Engineer: The target is the bacterial enzyme 2-amino-4-hydroxy-6-hydroxymethyldihydropteridine pyrophosphokinase, and the design is a 78-residue minibinder.

Target sequence: MNLVYIGLGSNMDDRARNIRTAIEHMRNSKGLKVLRVSSFYRTEPMGYEDQDWFLNAAAEVSSSLLPLQVLDLLQSIEQKMERSTPIKWGPRNIDLDILFFGDKIVEEPDLTIPHPLVEQRRFVLEPLAELAPNGIHPIHQKTFQELLDELGTAQKVEKIQGDS

Starting design: MGPMAYILRTRDGEPILLVVRSDREMIRLARRAGFTAAEIGRAEQVPFLAELFKSPEEIERAERAGLERLAAYARSQR

How does the design sit?

Analyst: All structures and outcomes here are computed, not measured. The binder's first helix lies against the target, with Asp23 pairing with the target's Arg121, Arg24 with its Glu78 and Asp97, Arg31 with its Glu107, and Arg32 with its Asp110. The binder's Ile27 rests on the target's His115 and Pro116. Nearby, the binder's Pro3, Val19, Arg21, Ile59 and Glu63 gather around Trp89 in a target loop.

Engineer: What does Val20→Ile do? That valine, in the binder's second strand, only grazes the target's Trp89.

Analyst: Predicted affinity rises, and this variant becomes the parent, the design that substitutions are made on and compared with. Isoleucine also just brushes Trp89, but the binder's Asp23 now packs against the target's His115, and its Ala43 backbone hydrogen-bonds to the target's Gln120. The extra methyl group may act indirectly, by adjusting the binder's own packing.

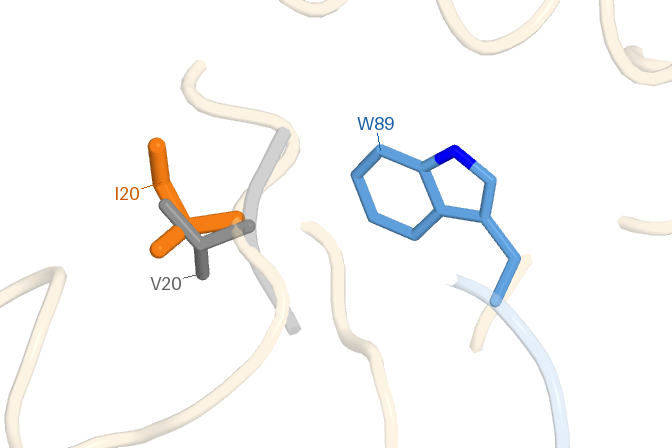
Val20→Ile beside Trp89, with the old side chain gray, the new one orange and target residues blue. The close-ups each come from a single predicted structure, whose polar contacts are dashed; some don't hold up in repeat predictions, and the text doesn't count them.

Engineer: How about Ala50→Ser, in a binder loop where alanine rests against the target's Tyr48?

Analyst: It ranks about the same, so the parent stays. Serine finds no lasting partner, and the binder's Glu51 comes near the target's similarly charged Glu49. Neither change appears to matter much.

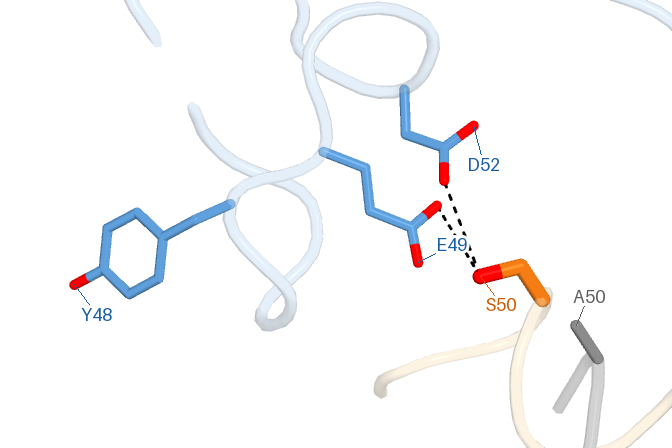
Ala50→Ser with the target's Tyr48, Glu49 and Asp52.

Engineer: In the parent's third strand, Gln45 hydrogen-bonds to the target's Arg121. What happens with Gln45→Ser?

Analyst: The modelled interaction gets stronger, and serine is carried forward. It bonds to the target's Gln120 instead. The binder's Phe48 gains packing on the target's Pro45, while its Pro47 leaves the target's Met46. A shorter polar side chain may let this stretch settle more comfortably.

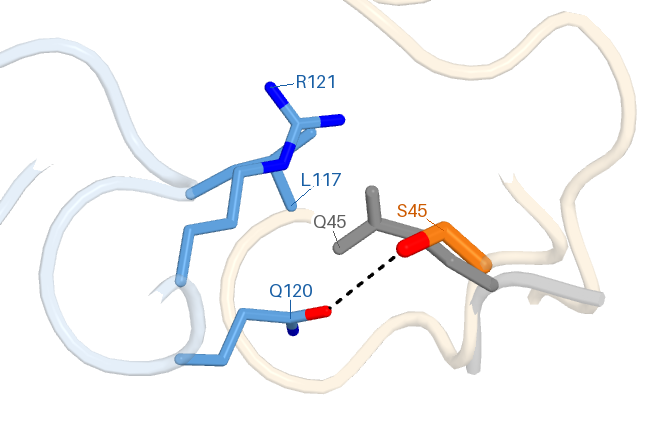
Gln45→Ser with the target's Leu117, Gln120 and Arg121.

Engineer: And Ser55→Thr, at a binder loop position with no consistent target contact?

Analyst: That is expected to be a weaker binder and is dropped. Threonine makes no regular contact either, yet the binder's Val19 loses its packing on the target's Trp89, as does its Phe48 on the target's Pro45. Branching may disturb the loop just before the third helix, though local contacts offer no explanation.

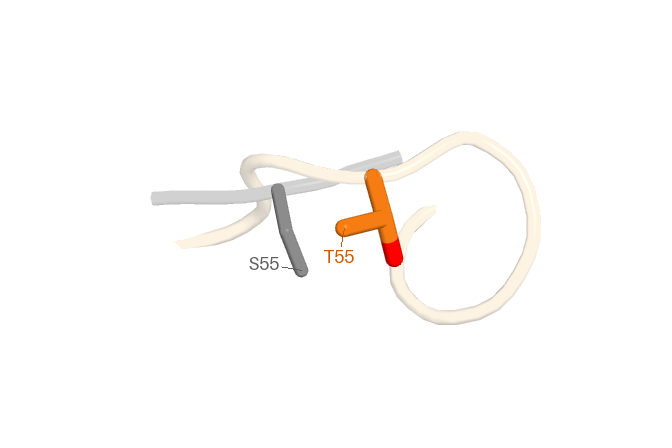
Ser55→Thr, with no target residue near enough to draw.

Engineer: What about Asp23→Gln + Met26→Gly in the first helix? Asp23 forms a salt bridge with the target's Arg121, packs and hydrogen-bonds with its His115, and lies near its negative Asp97. Met26 skims the target's Leu117.

Analyst: Predicted affinity falls sharply, and the parent stands. Gln23 touches Leu117 and hydrogen-bonds to Arg121, but the salt bridge and His115 contacts are gone, and Gly26 has no stable partner. Losing the charge could be costly, and glycine tends to destabilize helices. This pair cannot separate those effects.

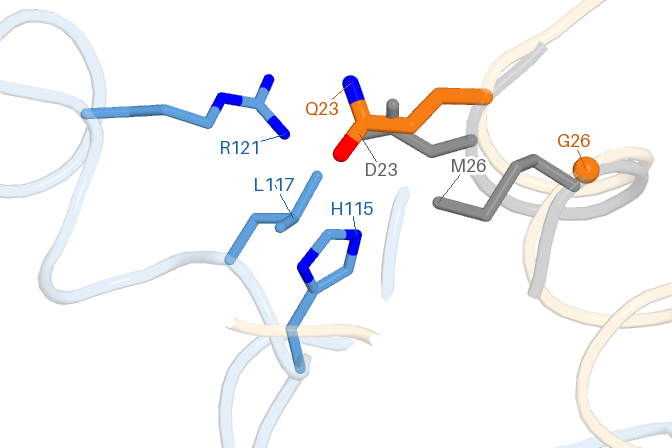
Asp23→Gln + Met26→Gly with the target's His115, Leu117 and Arg121.

Engineer: The binder's Ala43, in a loop, bonds through its backbone to the target's Gln120. How does Ala43→Met fare?

Analyst: It ranks far worse, so alanine stays. The backbone bond survives and methionine adds no contact. Crowding by the longer side chain is plausible, but the contacts do not show a cause.

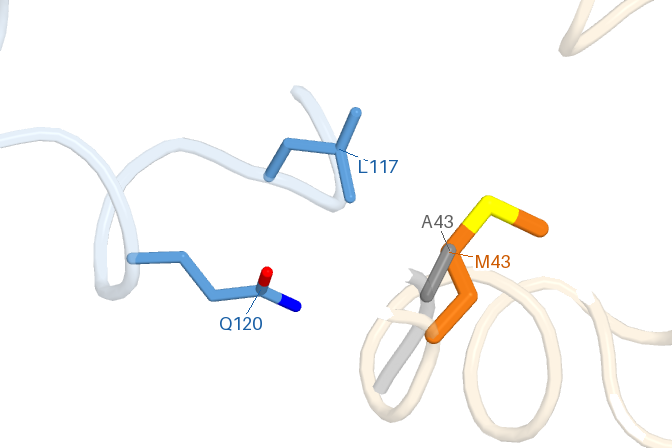
Ala43→Met with the target's Leu117 and Gln120.

Engineer: What does Asp23→Gln do alone, replacing that partner of the target's His115 and Arg121?

Analyst: It is predicted to bind much more weakly and is set aside. Glutamine keeps the His115 contacts and reaches the target's Leu117, but loses Arg121. The binder's Arg24 leaves the target's Leu71 and nears its positive Arg92, and the bond from the binder's Ala43 to the target's Gln120 disappears. This substitution is therefore damaging even without Gly26. Pairing with Arg121 probably outweighs any repulsion from the target's Asp97.

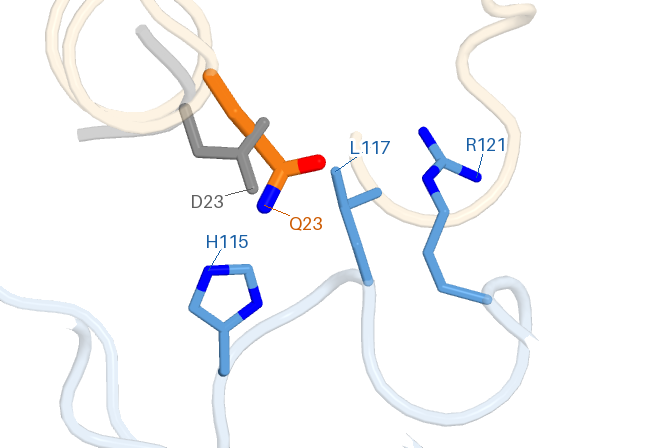
Asp23→Gln with the target's His115, Leu117 and Arg121.

Engineer: Take Tyr6→Arg + Ile59→Leu. In the parent, Tyr6 of the first strand lightly touches the target's Leu117 and Arg121, and Ile59 of the third helix leans on its Trp89.

Analyst: The modelled interaction gets much weaker, and neither is kept. Leu59 still meets Trp89, but Arg6 puts a positive charge beside Arg121. The binder shifts position, and its Asp23 trades the target's His115 for Leu117. Repulsion is a reasonable suspect, although leucine may contribute.

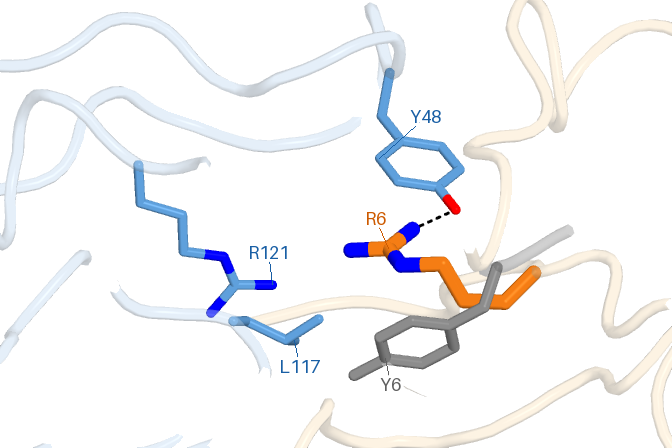
Tyr6→Arg with the target's Tyr48, Leu117 and Arg121.

Engineer: What of Arg28→Glu + Arg31→Gly in the first helix? Arg28 lies against the target's Asp110, and Arg31 packs and forms a salt bridge with its Glu107.

Analyst: This ranks far below the parent, which remains. Glu28 still touches Asp110, now acid against acid, Gly31 holds nothing, and the binder's Arg32 loses its salt bridge to Asp110. This acidic patch seems to prefer a positive helix face, but glycine may also loosen the helix, and the blame cannot be divided.

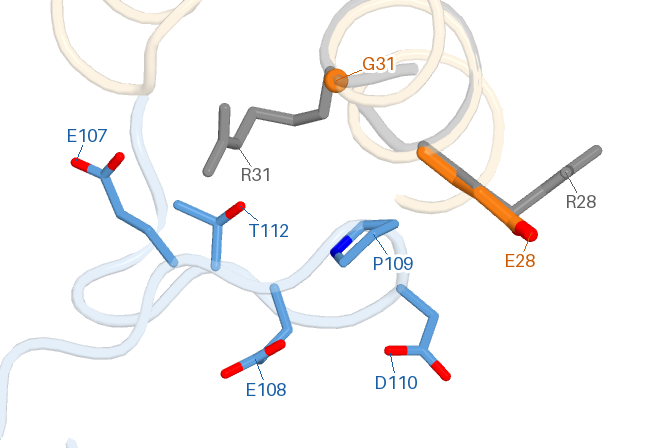
Arg28→Glu + Arg31→Gly with the target's Glu107, Glu108, Pro109, Asp110 and Thr112.

Engineer: And Asp23→Ser + Glu63→Ala? Asp23 holds the target's His115 and Arg121, while Glu63, in the third helix, pairs with its Lys88 and packs on its Trp89.

Analyst: Predicted affinity falls, so the parent is unchanged. Ser23 only grazes the target's Asp97, His115 and Leu117, and Ala63 retains Trp89 but not Lys88. The backbone bonds from the binder's Gly41 and Ala43 to the target's Gln120 also go. The result fits a need for negative charge at position 23, without isolating it.

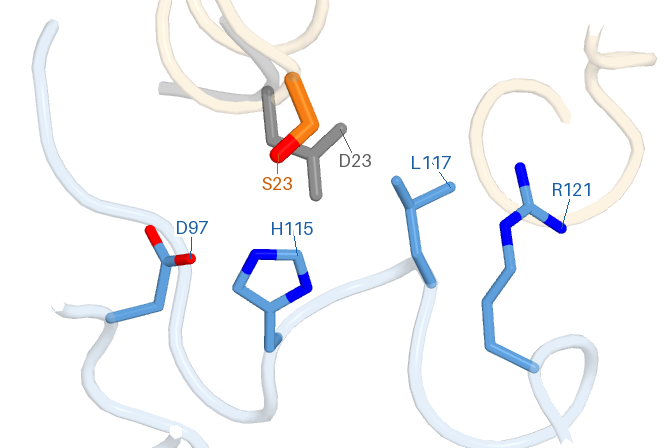
Asp23→Ser with the target's Asp97, His115, Leu117 and Arg121.

Engineer: How about Ala50→Ser + Glu63→Asn? In this parent Ala50 just brushes the target's Asp52, and Glu63 has its contacts with the target's Lys88 and Trp89.

Analyst: The pair is predicted to bind more tightly and becomes the parent. Ser50 hydrogen-bonds to Asp52, and Asn63 stays against Trp89. The binder's Glu60 takes over the Lys88 salt bridge and hydrogen-bonds to Trp89, while its Arg24 gains packing on the target's Gln75. Both the serine bond and the handover may help. Ser50 alone made no difference, but that was in an earlier parent, so neither substitution can take sole credit.

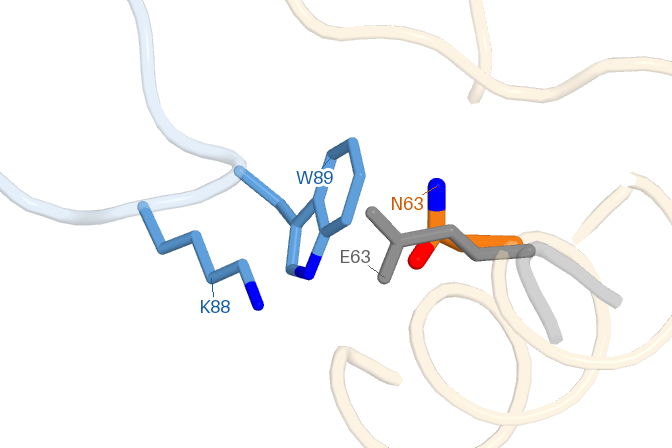
Glu63→Asn with the target's Lys88 and Trp89.

Engineer: Gly41, in the binder's second helix, makes a backbone hydrogen bond to the target's Gln120. What does Gly41→Ile give?

Analyst: A much weaker binder is expected, so glycine stays. Isoleucine keeps the bond and even adds packing on the target's Pro116. The contacts do not explain the drop, though a bulky, branched residue may strain a backbone shape that suits glycine.

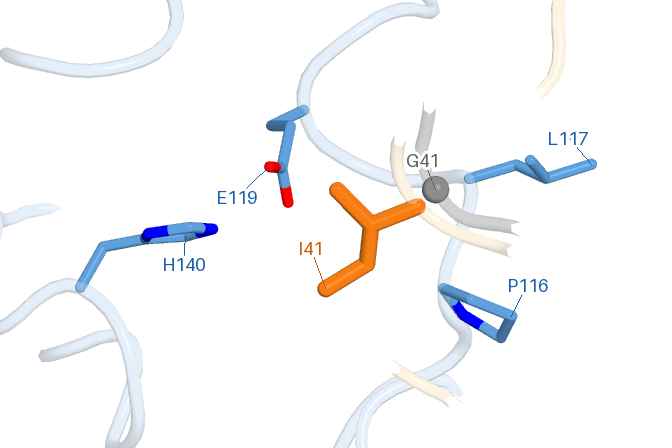
Gly41→Ile with the target's Pro116, Leu117, Glu119 and His140.

Engineer: What about Ala43→Val + Pro56→Ser? Ala43 has its backbone bond to the target's Gln120, and Pro56, in the third helix, glances off its Trp89.

Analyst: The variant ranks worse and is not kept. Both contacts persist, but the binder's Arg32 loses its salt bridge to the target's Asp110. Alongside the methionine result, this suggests position 43 prefers a small residue, though removing proline's rigidity could also be responsible.

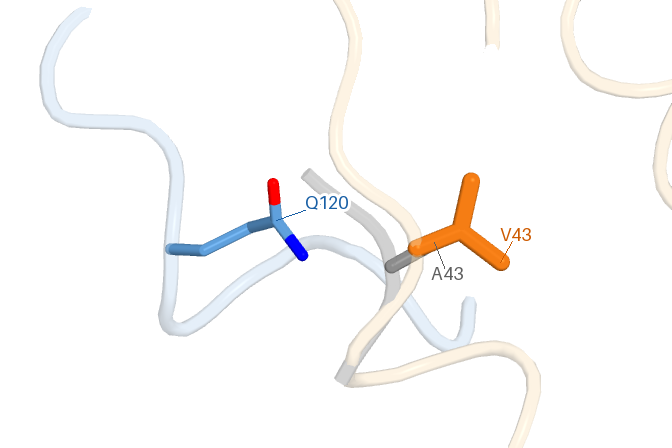
Ala43→Val with the target's Gln120.

Engineer: And Val19→Phe, in the second strand, where the parent's valine makes only slight contact with the target's Trp89?

Analyst: The modelled interaction gets weaker, and valine is retained. Phenylalanine does pack on Trp89, but the binder's Arg24 loses its salt bridge to the target's Asp97, its Met4 leaves the target's Arg121, and its Phe48 leaves the target's Glu44. Fitting the ring in may pull other parts of the interface out of place.

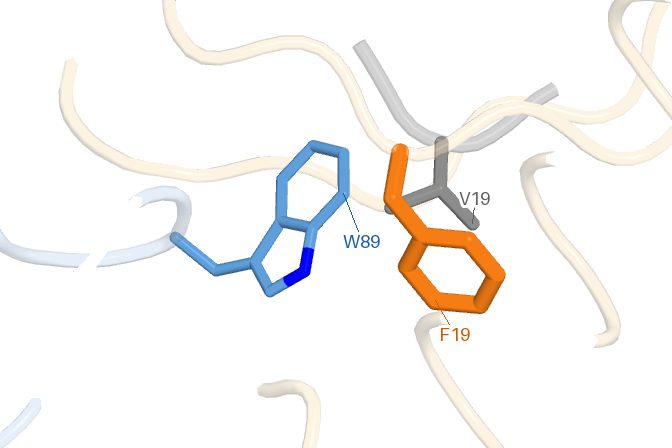
Val19→Phe with the target's Trp89.

Engineer: How does Arg28→Trp fare, where the binder's arginine rests on the target's Asp110?

Analyst: Predicted affinity is essentially unchanged, and the parent stays. Tryptophan also packs on Asp110. The binder's Ala37 gains contact with the target's Glu107, while its Arg32 loses the Asp110 salt bridge and its Arg24 leaves the target's Gln75. Position 28 apparently does not require a positive charge.

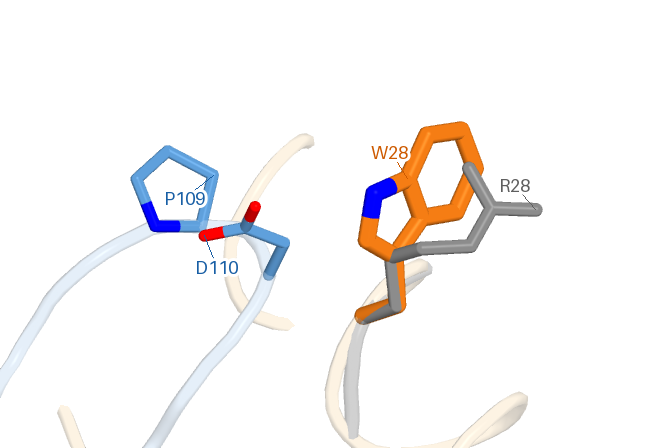
Arg28→Trp with the target's Pro109 and Asp110.

Engineer: What happens with Ile20→Val, restoring the starting residue where isoleucine grazes the target's Trp89?

Analyst: It is predicted to bind more weakly, so isoleucine remains. Valine touches Trp89 just as lightly, but the binder's Met4 leaves the target's Arg121, and its Arg31 loses packing on the target's Glu107 and a hydrogen bond to Thr112. Isoleucine thus comes out ahead in both backgrounds, probably by supporting contacts elsewhere.

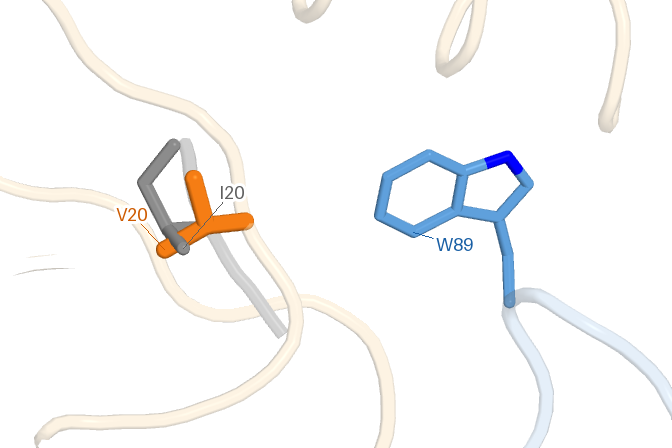
Ile20→Val with the target's Trp89.

Engineer: And Tyr6→Gln + Pro47→Asp? Tyr6 skims the target's Leu117 and Arg121, and Pro47, in a binder loop, packs on its Phe54.

Analyst: Predicted affinity falls steeply, and both are discarded. Gln6 scarcely reaches Arg121, and Asp47 gives up Phe54 for faint contact with the target's Pro45 and Met46. The binder's Phe48 leaves the target's Thr43 and Glu44, and its Met4 leaves Arg121. A charged residue probably suits this nonpolar patch poorly, but losing tyrosine may matter too.

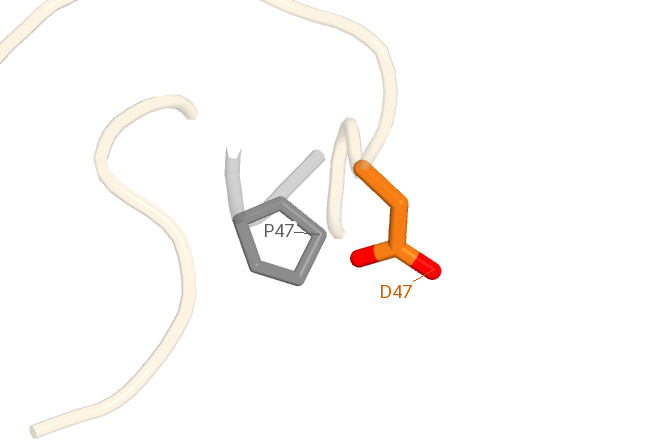
Pro47→Asp, with the old binder laid onto the new pose and no target residue near enough to draw.

Engineer: Which design comes out best overall?

Analyst: The one carrying Val20→Ile + Gln45→Ser + Ala50→Ser + Glu63→Asn. It ranks far better than the start, and its interface is confidently predicted.

Final design: MGPMAYILRTRDGEPILLVIRSDREMIRLARRAGFTAAEIGRAESVPFLSELFKSPEEIERANRAGLERLAAYARSQR

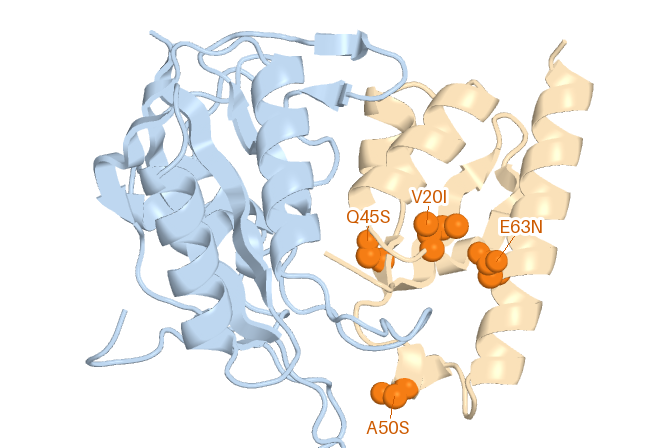
The whole final complex, with the target pale blue, the binder pale orange and side chains that differ from the start as orange spheres.

Engineer: What does this target want from a binder?

Analyst: The predictions favor a first helix with matched charges: Asp23 for the target's Arg121 and His115, Arg24 for its Glu78 and Asp97, and Arg31 and Arg32 for its Glu107 and Asp110. Of these, only Asp23 is supported by a single substitution.

They also favor nonpolar packing, with the binder's Ile27 and Ile40 on the target's Pro116, Pro47 and Phe48 around its Phe54, and Pro3 and Ile59 on its Trp89. The binder's Glu60 pairs with the target's Lys88, with Asn63 alongside, and Ile20 seems to help indirectly. Small residues suit the target's Gln120, met by the binder's Gly41, Ala43 and Ser45, and its Asp52, met by Ser50.

On the binder, the predictions argue against neutralizing Asp23, adding bulk at 19, 41 or 43, and threonine at 55. Less certainly, since these come only in pairs, they disfavor replacing Tyr6, putting an acid at 28 or 47, and introducing glycine into the first helix.